The target is small ribosomal subunit protein bS16c from Oryza nivara: MLKLRLKRCGRKQRAVYRIVAIDVRSRREGRDLRKVGFYDPIKNQTCLNVPAILYFLEKGAQPTRTVSDILRKAEFFKEKERTLS

The starting design is a 92-residue minibinder: GEPSGQEIANELLKIPMEWFLKSPSEEGKKLAERIKALFLYYMKKYDISPERILRLINIAESMKDPEEAFLTYVIAAAYLAREIEKKQAAQQ

Predicted structure:
Amino acid sequence: MLKLRLKRCGRKQRAVYRIVAIDVRSRREGRDLRKVGFYDPIKNQTCLNVPAILYFLEKGAQPTRTVSDILRKAEFFKEKERTLS
Amino acid sequence: GEPSGQEIANELLKIPMEWFLKSPSEEGKKLAERIKALFLYYMKKYDISPERILRLINIAESMKDPEEAFLTYVIAAAYLAREIEKKQAAQQ
């Protein structure tokens, strides 16, 4: 099962958050981690790797079951809907 | 020039997410309203149907887990970036 997660890194007062794709079943063997972005709240800086994020979402990576279900319906309706472009 | 969809997604999430990572609050609600307004602004600017992305934003606003809320905003921003880049490619 793939998930998108935030991993807190850095010092207690200088936390930076990595946005990662992980396989939750392989926690004991290291990781199939891919960093797909970061967020630095002190510098108020976010950097997203949008193609990587979309790739893992299409492979079923999910923050929650609820979000995953709605995301799939939104993607499906978008592709089936008439073009508004 | 024109910013890329990825640059716009980065700008959307420059807002201090620590405000809503802890739990809902009055400041968190105001932040959520600002984020929604920014998404709506860019969707209107690029003539992007708001239905799908607004669902994600509305879900993120109602989430109690701050990590899941932030990740849901990340997902919405990623889809917005994709739609913007499709529109930009069609403009050439």
């Amino acid at each position: 099962m793939l998930k998108l997660r935030l991993k807190r890194c850095g010092r207690k007062q200088r936390a930076v958050y990595r946005i990662v794709a992980i396989d939750v079943r392989s926690r004991r063997e290291g990781r199939d981690l891919r960093k797909v972005g970061f967020y630095d709240p002190i510098k108020n800086q976010t950097c997203l790797n949008v193609p990587a994020i979309l790739y893992f979402l299409e492979k079923g990576a999910q923050p929650t079951r609820t979000v995953s279900d709605i995301l799939r319906k939104a993607e499906f309706f978008k592709e089936k809907e008439r073009t508004l472009s | 020039g024109e910013p890329s969809g990825q640059e716009i997604a980065n700008e959307l999430l420059k807002i201090p997410m620590e405000w809503f990572l802890k739990s809902p609050s009055e400041e968190g609600k105001k932040l959520a309203e600002r984020i929604k307004a920014l998404f709506l602004y860019y969707m209107k600017k690029y003539d992007i149907s708001p239905e799908r992305i607004l669902r994600l934003i509305n879900i993120a606003e109602s989430m109690k887990d701050p990590e899941e809320a932030f990740l849901t905003y990340v997902i919405a921003a990623a889809y917005l970036a994709r739609e913007i880049e499709k529109k930009q490619a069609a403009q050439q």

The site spans the target's strands, including L6, I19, Y39 and T46 to L48, and its helices, including L54, L57, I70 and A74. The binder meets it with helices 1, 3 and 4. All structures and effects on binding here come from computation, not experiment. Each variant places substitutions in the template, the best binder so far.

Do L13→F, K36→R and Y79→L strengthen or weaken the complex? Neither, by prediction, so the template stays. In helix 1, F13 trades leucine's backbone hydrogen bond to target T46 for broader packing that reaches target I19, F38, Y39 and L48. In helix 4, L79 keeps target L54 but loses L57, while position 36 has no steady contact. Gains and losses may cancel.

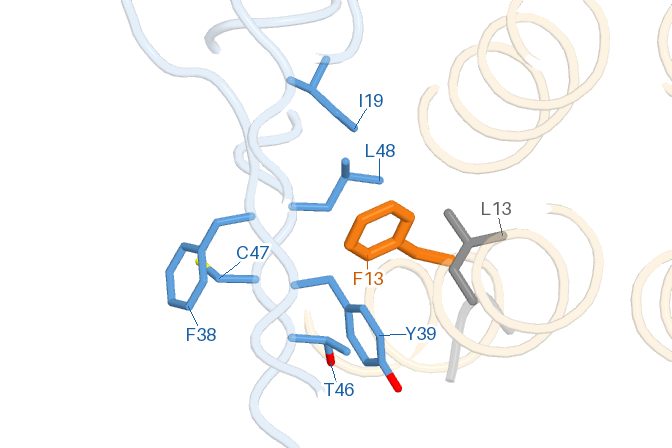
L13→F beside target I19, F38, Y39, T46 and L48, with the old side chain gray, the new one orange and target residues blue. These views use one predicted model apiece and draw its polar contacts as dashes; the text follows the consensus of the predictions, so the two can differ.

What is the net effect of K14→T, M63→E and A78→Y? A large predicted loss, with no reliable pose. The binder's loop residue M63 rests on target V67, and its A78 on target I53 and L54. A charge at the first spot or a bulky ring at the second could disrupt this nonpolar packing.

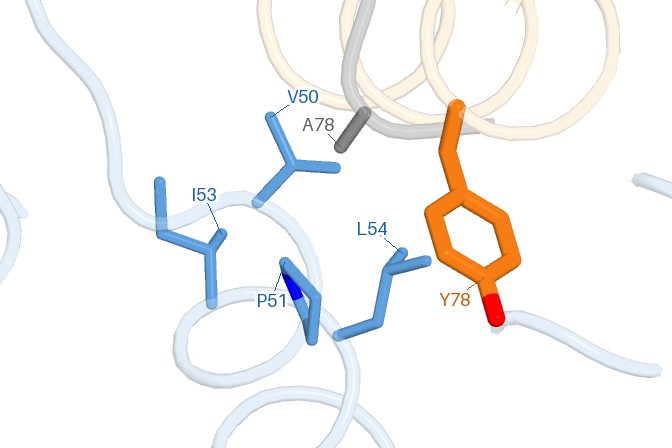
A78→Y with target V50, P51, I53 and L54.

What do L31→I, R55→F and I59→A do to complex formation? They are predicted to favour it, and this variant becomes the template. In helix 3, R55 only grazes target I70, whereas F55 lies against target I70, K73, A74 and F77. The smaller A59 still reaches target I70, and position 31 makes no steady contact. An aromatic ring on this largely nonpolar patch is a plausible cause, though it is not tested alone.

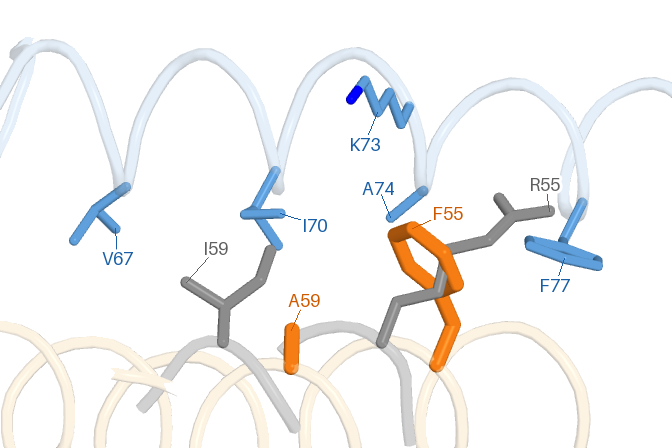
R55→F and I59→A with target V67, I70, K73, A74 and F77.

How would N10→Y, E51→W and E67→D change engagement with the target? They weaken it in the model. Binder N10 hydrogen-bonds to the backbone of target L48, but Y10 merely brushes target T46, and other helix 1 hydrogen bonds disappear. W51 gains a hydrogen bond to target E81, and D67 keeps contact with target L6. The loosening of helix 1 probably outweighs that gain.

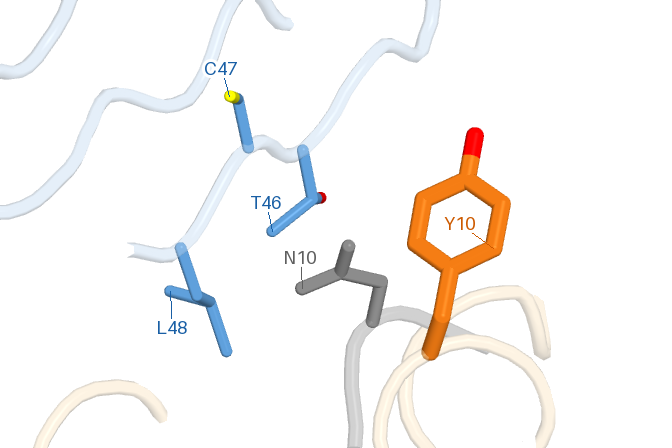
N10→Y with target T46, C47 and L48.

Are L13→F, E67→Y and E83→A likely to make the binder stickier? Yes, it is predicted to be stickier, and all three are carried forward. F13 spreads over target I19, G37, F38 and T46 to L48. In helix 4, Y67 adds a hydrogen bond to the backbone of target L6 and packs against target T64, while position 83 stays out of contact. The earlier F13 variant only broke even, so its benefit may depend on the accompanying residues.

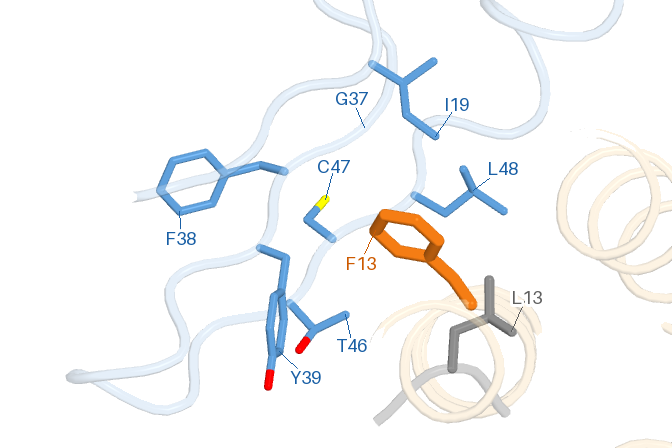
L13→F with target I19, G37, F38, Y39 and T46 to L48.

Are N10→Y, M17→N and I75→V deleterious to binding? Yes, severely so by prediction, and no dependable pose emerges. Binder N10 now bonds to the backbone of both target T46 and L48, a role suited to its short amide. Polar N17 and smaller V75 probably also weaken nonpolar packing, the former on target L6, Y17 and Y39, the latter on target L57 and L71.

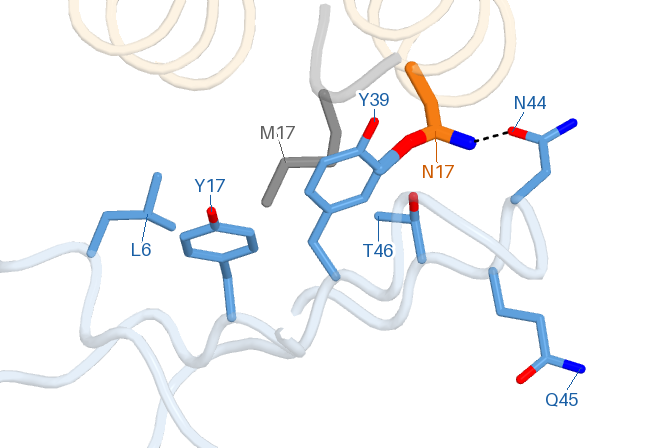
M17→N with target L6, Y17, Y39 and N44 to T46.

Do N10→L, E68→Q and R82→Y strengthen or weaken the complex? They greatly weaken the modelled complex, leaving its pose uncertain. Leucine's side chain cannot make N10's hydrogen bonds. In helix 4, Q68 removes the charge from a residue bonded to target T64 and T66, and Y82 cannot keep the salt bridge to target E58. Any of these could matter.

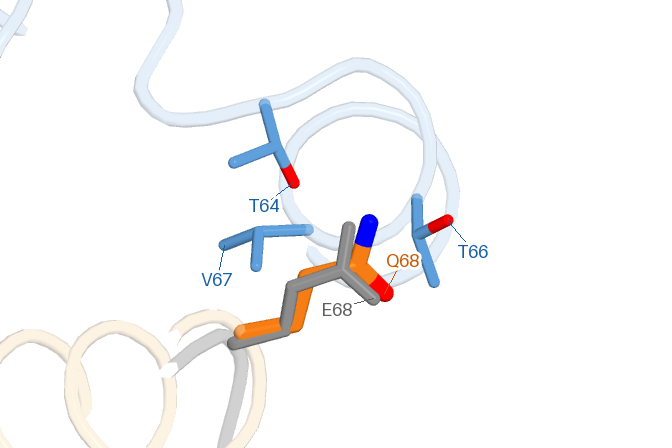
E68→Q, laid onto the template's pose, with target T64, T66 and V67.

What net effect follows from E51→Y, A59→F and E68→K? A large loss in predicted binding. K68 still touches target T64 but loses the hydrogen bonds to target T64 and T66, whose hydroxyls likely prefer a carboxylate. Y51 leaves target F77 for E81. F59 reaches further, to target T66 and V67, without rescuing the variant.

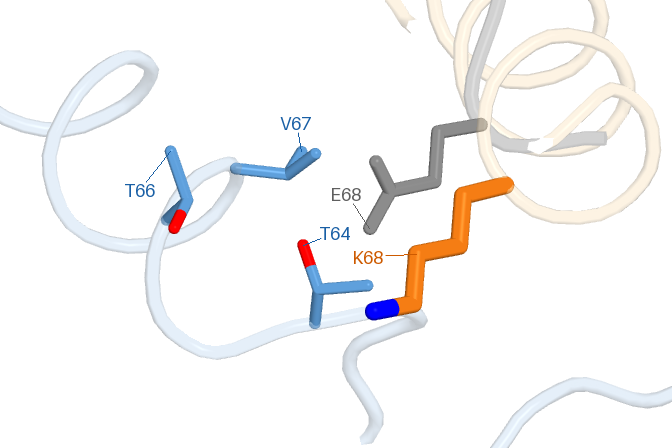
E68→K with target T64, T66 and V67.

How does complex formation fare with F70→I, L71→V and A78→S? It is predicted to be strongly disfavoured, and the pose shifts. In the template these helix 4 residues cover target L6 and I19, P63, and L54, respectively. None of the replacements holds a steady contact, suggesting that this face needs its nonpolar reach.

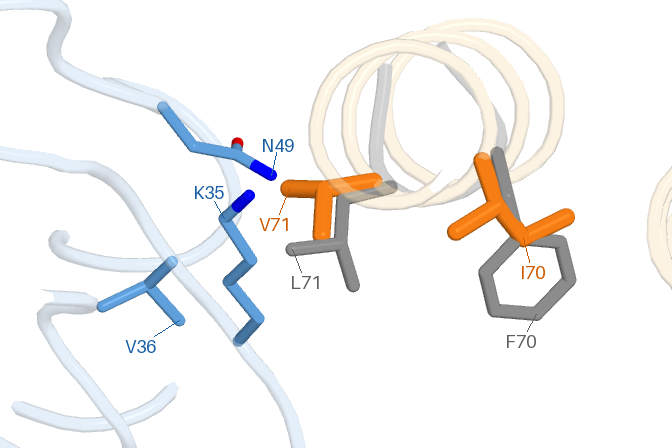
L71→V and F70→I, with the old binder laid onto the new pose, near target K35, V36 and N49.

How would M63→S, V74→A and I75→R alter engagement? Modelled engagement falls sharply, and the binder finds no convincing pose. The first two shorten side chains that touch target I70 and I19. The third puts a charge where isoleucine meets target L57 and L71, probably a costly place to bury one.

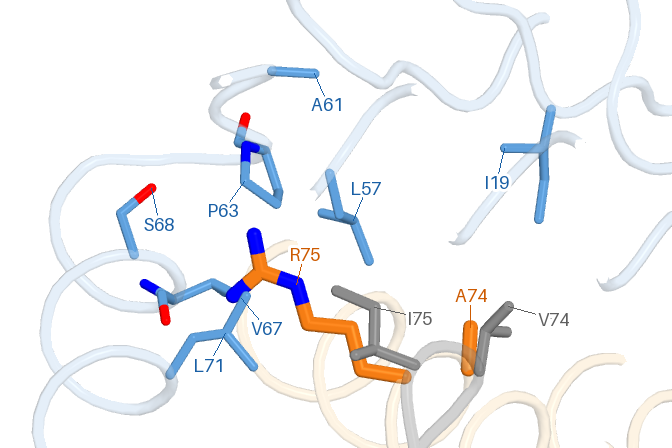
I75→R and V74→A, laid onto the template's pose, with target I19, L57, P63, V67 and L71.

Should F13→Q, R52→Y and I75→A make the binder stickier? No, far less sticky is the prediction, with no trustworthy pose. Q13 puts a polar amide in the patch around target I19 and L48, and A75 is probably too short to bridge target L57 and L71. Y52 removes a like charge near target K78, but any benefit is hidden.

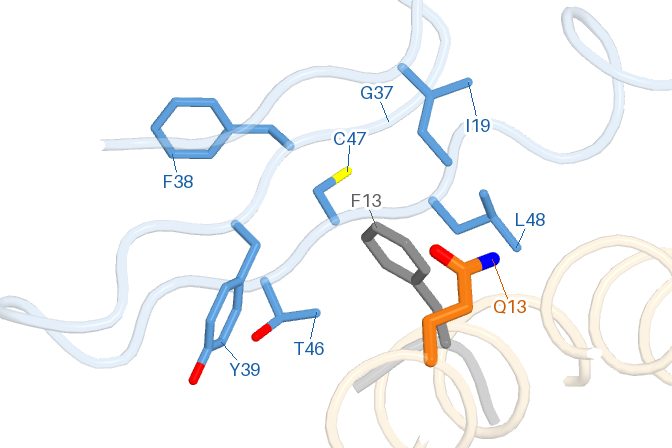
F13→Q, laid onto the template's pose, with target I19, F38, Y39 and T46 to L48.

Do F13→Y, E51→W and R52→E harm binding? Yes, the computed harm is large, and the pose is unresolved. Y13 adds only a hydroxyl, which may fit poorly among target I19 and L48. The helix 3 substitutions remove like-charge pairings with target E81 and K78, yet they too could be responsible.

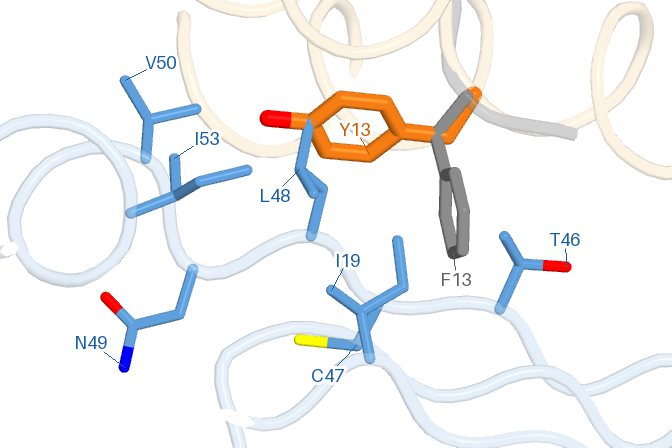
F13→Y, laid onto the template's pose, with target I19, T46 to V50 and I53.

Do E18→F, S49→Y and V74→F strengthen or weaken the complex? They are predicted to weaken it greatly. F18 settles on target Y39 and F74 extends to target L48 and I53, while Y49 loses serine's contact with target E81. Binder F13, however, loses target I19 and G37, and binder N10 its bond to target T46. The ring at 74 may crowd F13 out.

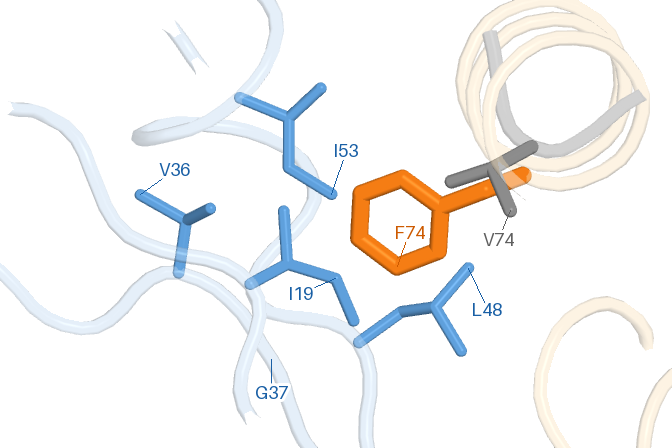
V74→F with target I19, V36, G37, L48 and I53.

What is the net result of L21→D, A59→D and F70→L? A large predicted loss. In helix 1, D21 gains a hydrogen bond to target Y17 but gives up packing on target Y39. D59 sets a charge against target I70, and L70 keeps target L6 but loses I19. One new bond apparently cannot repay the poorer nonpolar fit.

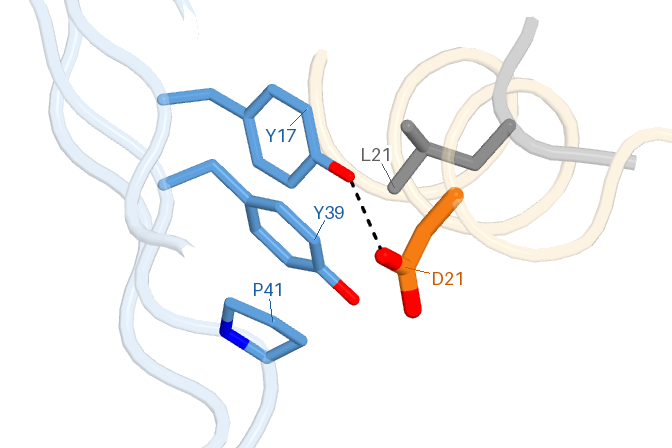
L21→D with target Y17, Y39 and P41.

What happens to complex formation with W19→M, F20→Y and K29→E? It is predicted to be favoured, and this variant becomes the template. Binder positions 19 and 29 have no steady target contact before or after, and Y20 rests on target L6 as F20 does. Binder V74 even loses target I19, so the contacts do not explain the gain.

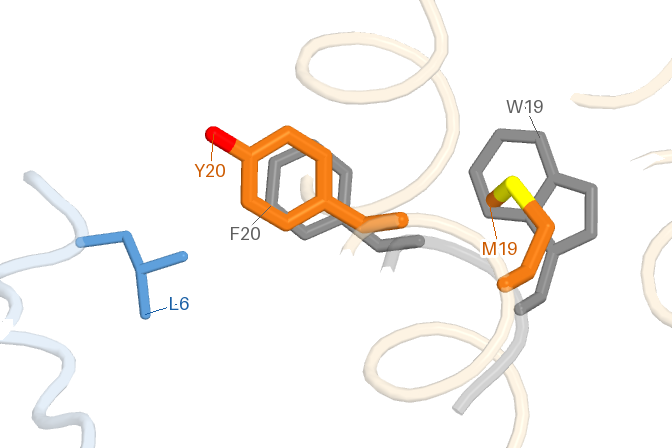
F20→Y and W19→M with target L6.

How would F13→M, R52→K and Y67→Q affect engagement? They greatly weaken it in the model. M13 keeps only target L48 from the ring's broad footprint, and Q67 loses the backbone bond to target L6, hardly touching it. K52 gains a salt bridge with target E75, which seems too little to offset losing both aromatic side chains.

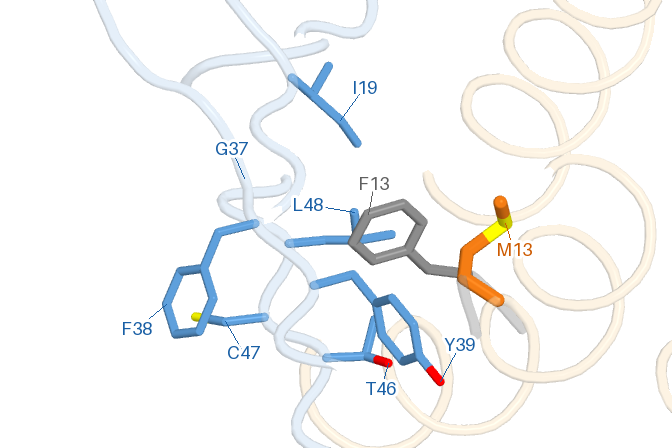
F13→M with target I19, G37, F38, Y39 and T46 to L48.

The best design carries L13→F, W19→M, F20→Y, K29→E, L31→I, R55→F, I59→A, E67→Y and E83→A. It has a confidently modelled interface and is predicted to bind far better than the start: GEPSGQEIANELFKIPMEMYLKSPSEEGEKIAERIKALFLYYMKKYDISPERILFLINAAESMKDPYEAFLTYVIAAAYLARAIEKKQAAQQ

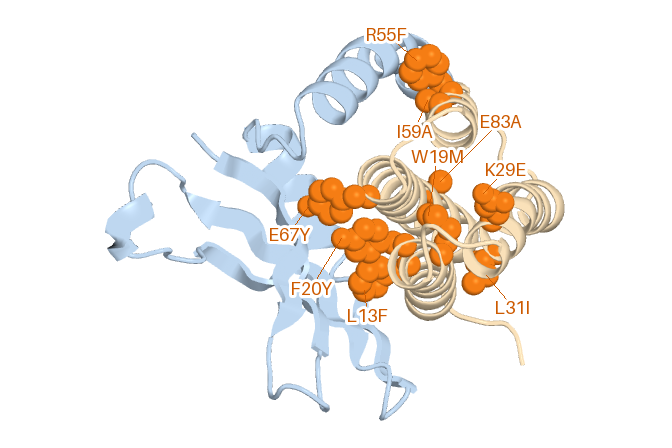
The final complex, with the target pale blue, the binder pale orange and side chains that differ from the start as orange spheres.

Because substitutions come in groups, each position's role is an inference. The predictions favour a broad nonpolar face with aromatic residues at particular spots: binder F13 against target I19, F38 and L48, binder F55 against target I70 to F77, and binder Y67 and F70 at target L6. Around these, the binder's M17, L21, M63, L71 and I75 supply nonpolar reach, while A59, V74 and A78 stay compact. The favoured polar links are binder N10 to the backbone of target T46 and L48, binder E68 to target T64 and T66, and binder R82 to target E58.

The predictions argue against replacing those polar residues, shortening the nonpolar core of helix 4, putting charges on hydrophobic patches, or adding rings at binder positions 59, 74 and 78. A new contact appears worthwhile only if the existing ones largely survive it.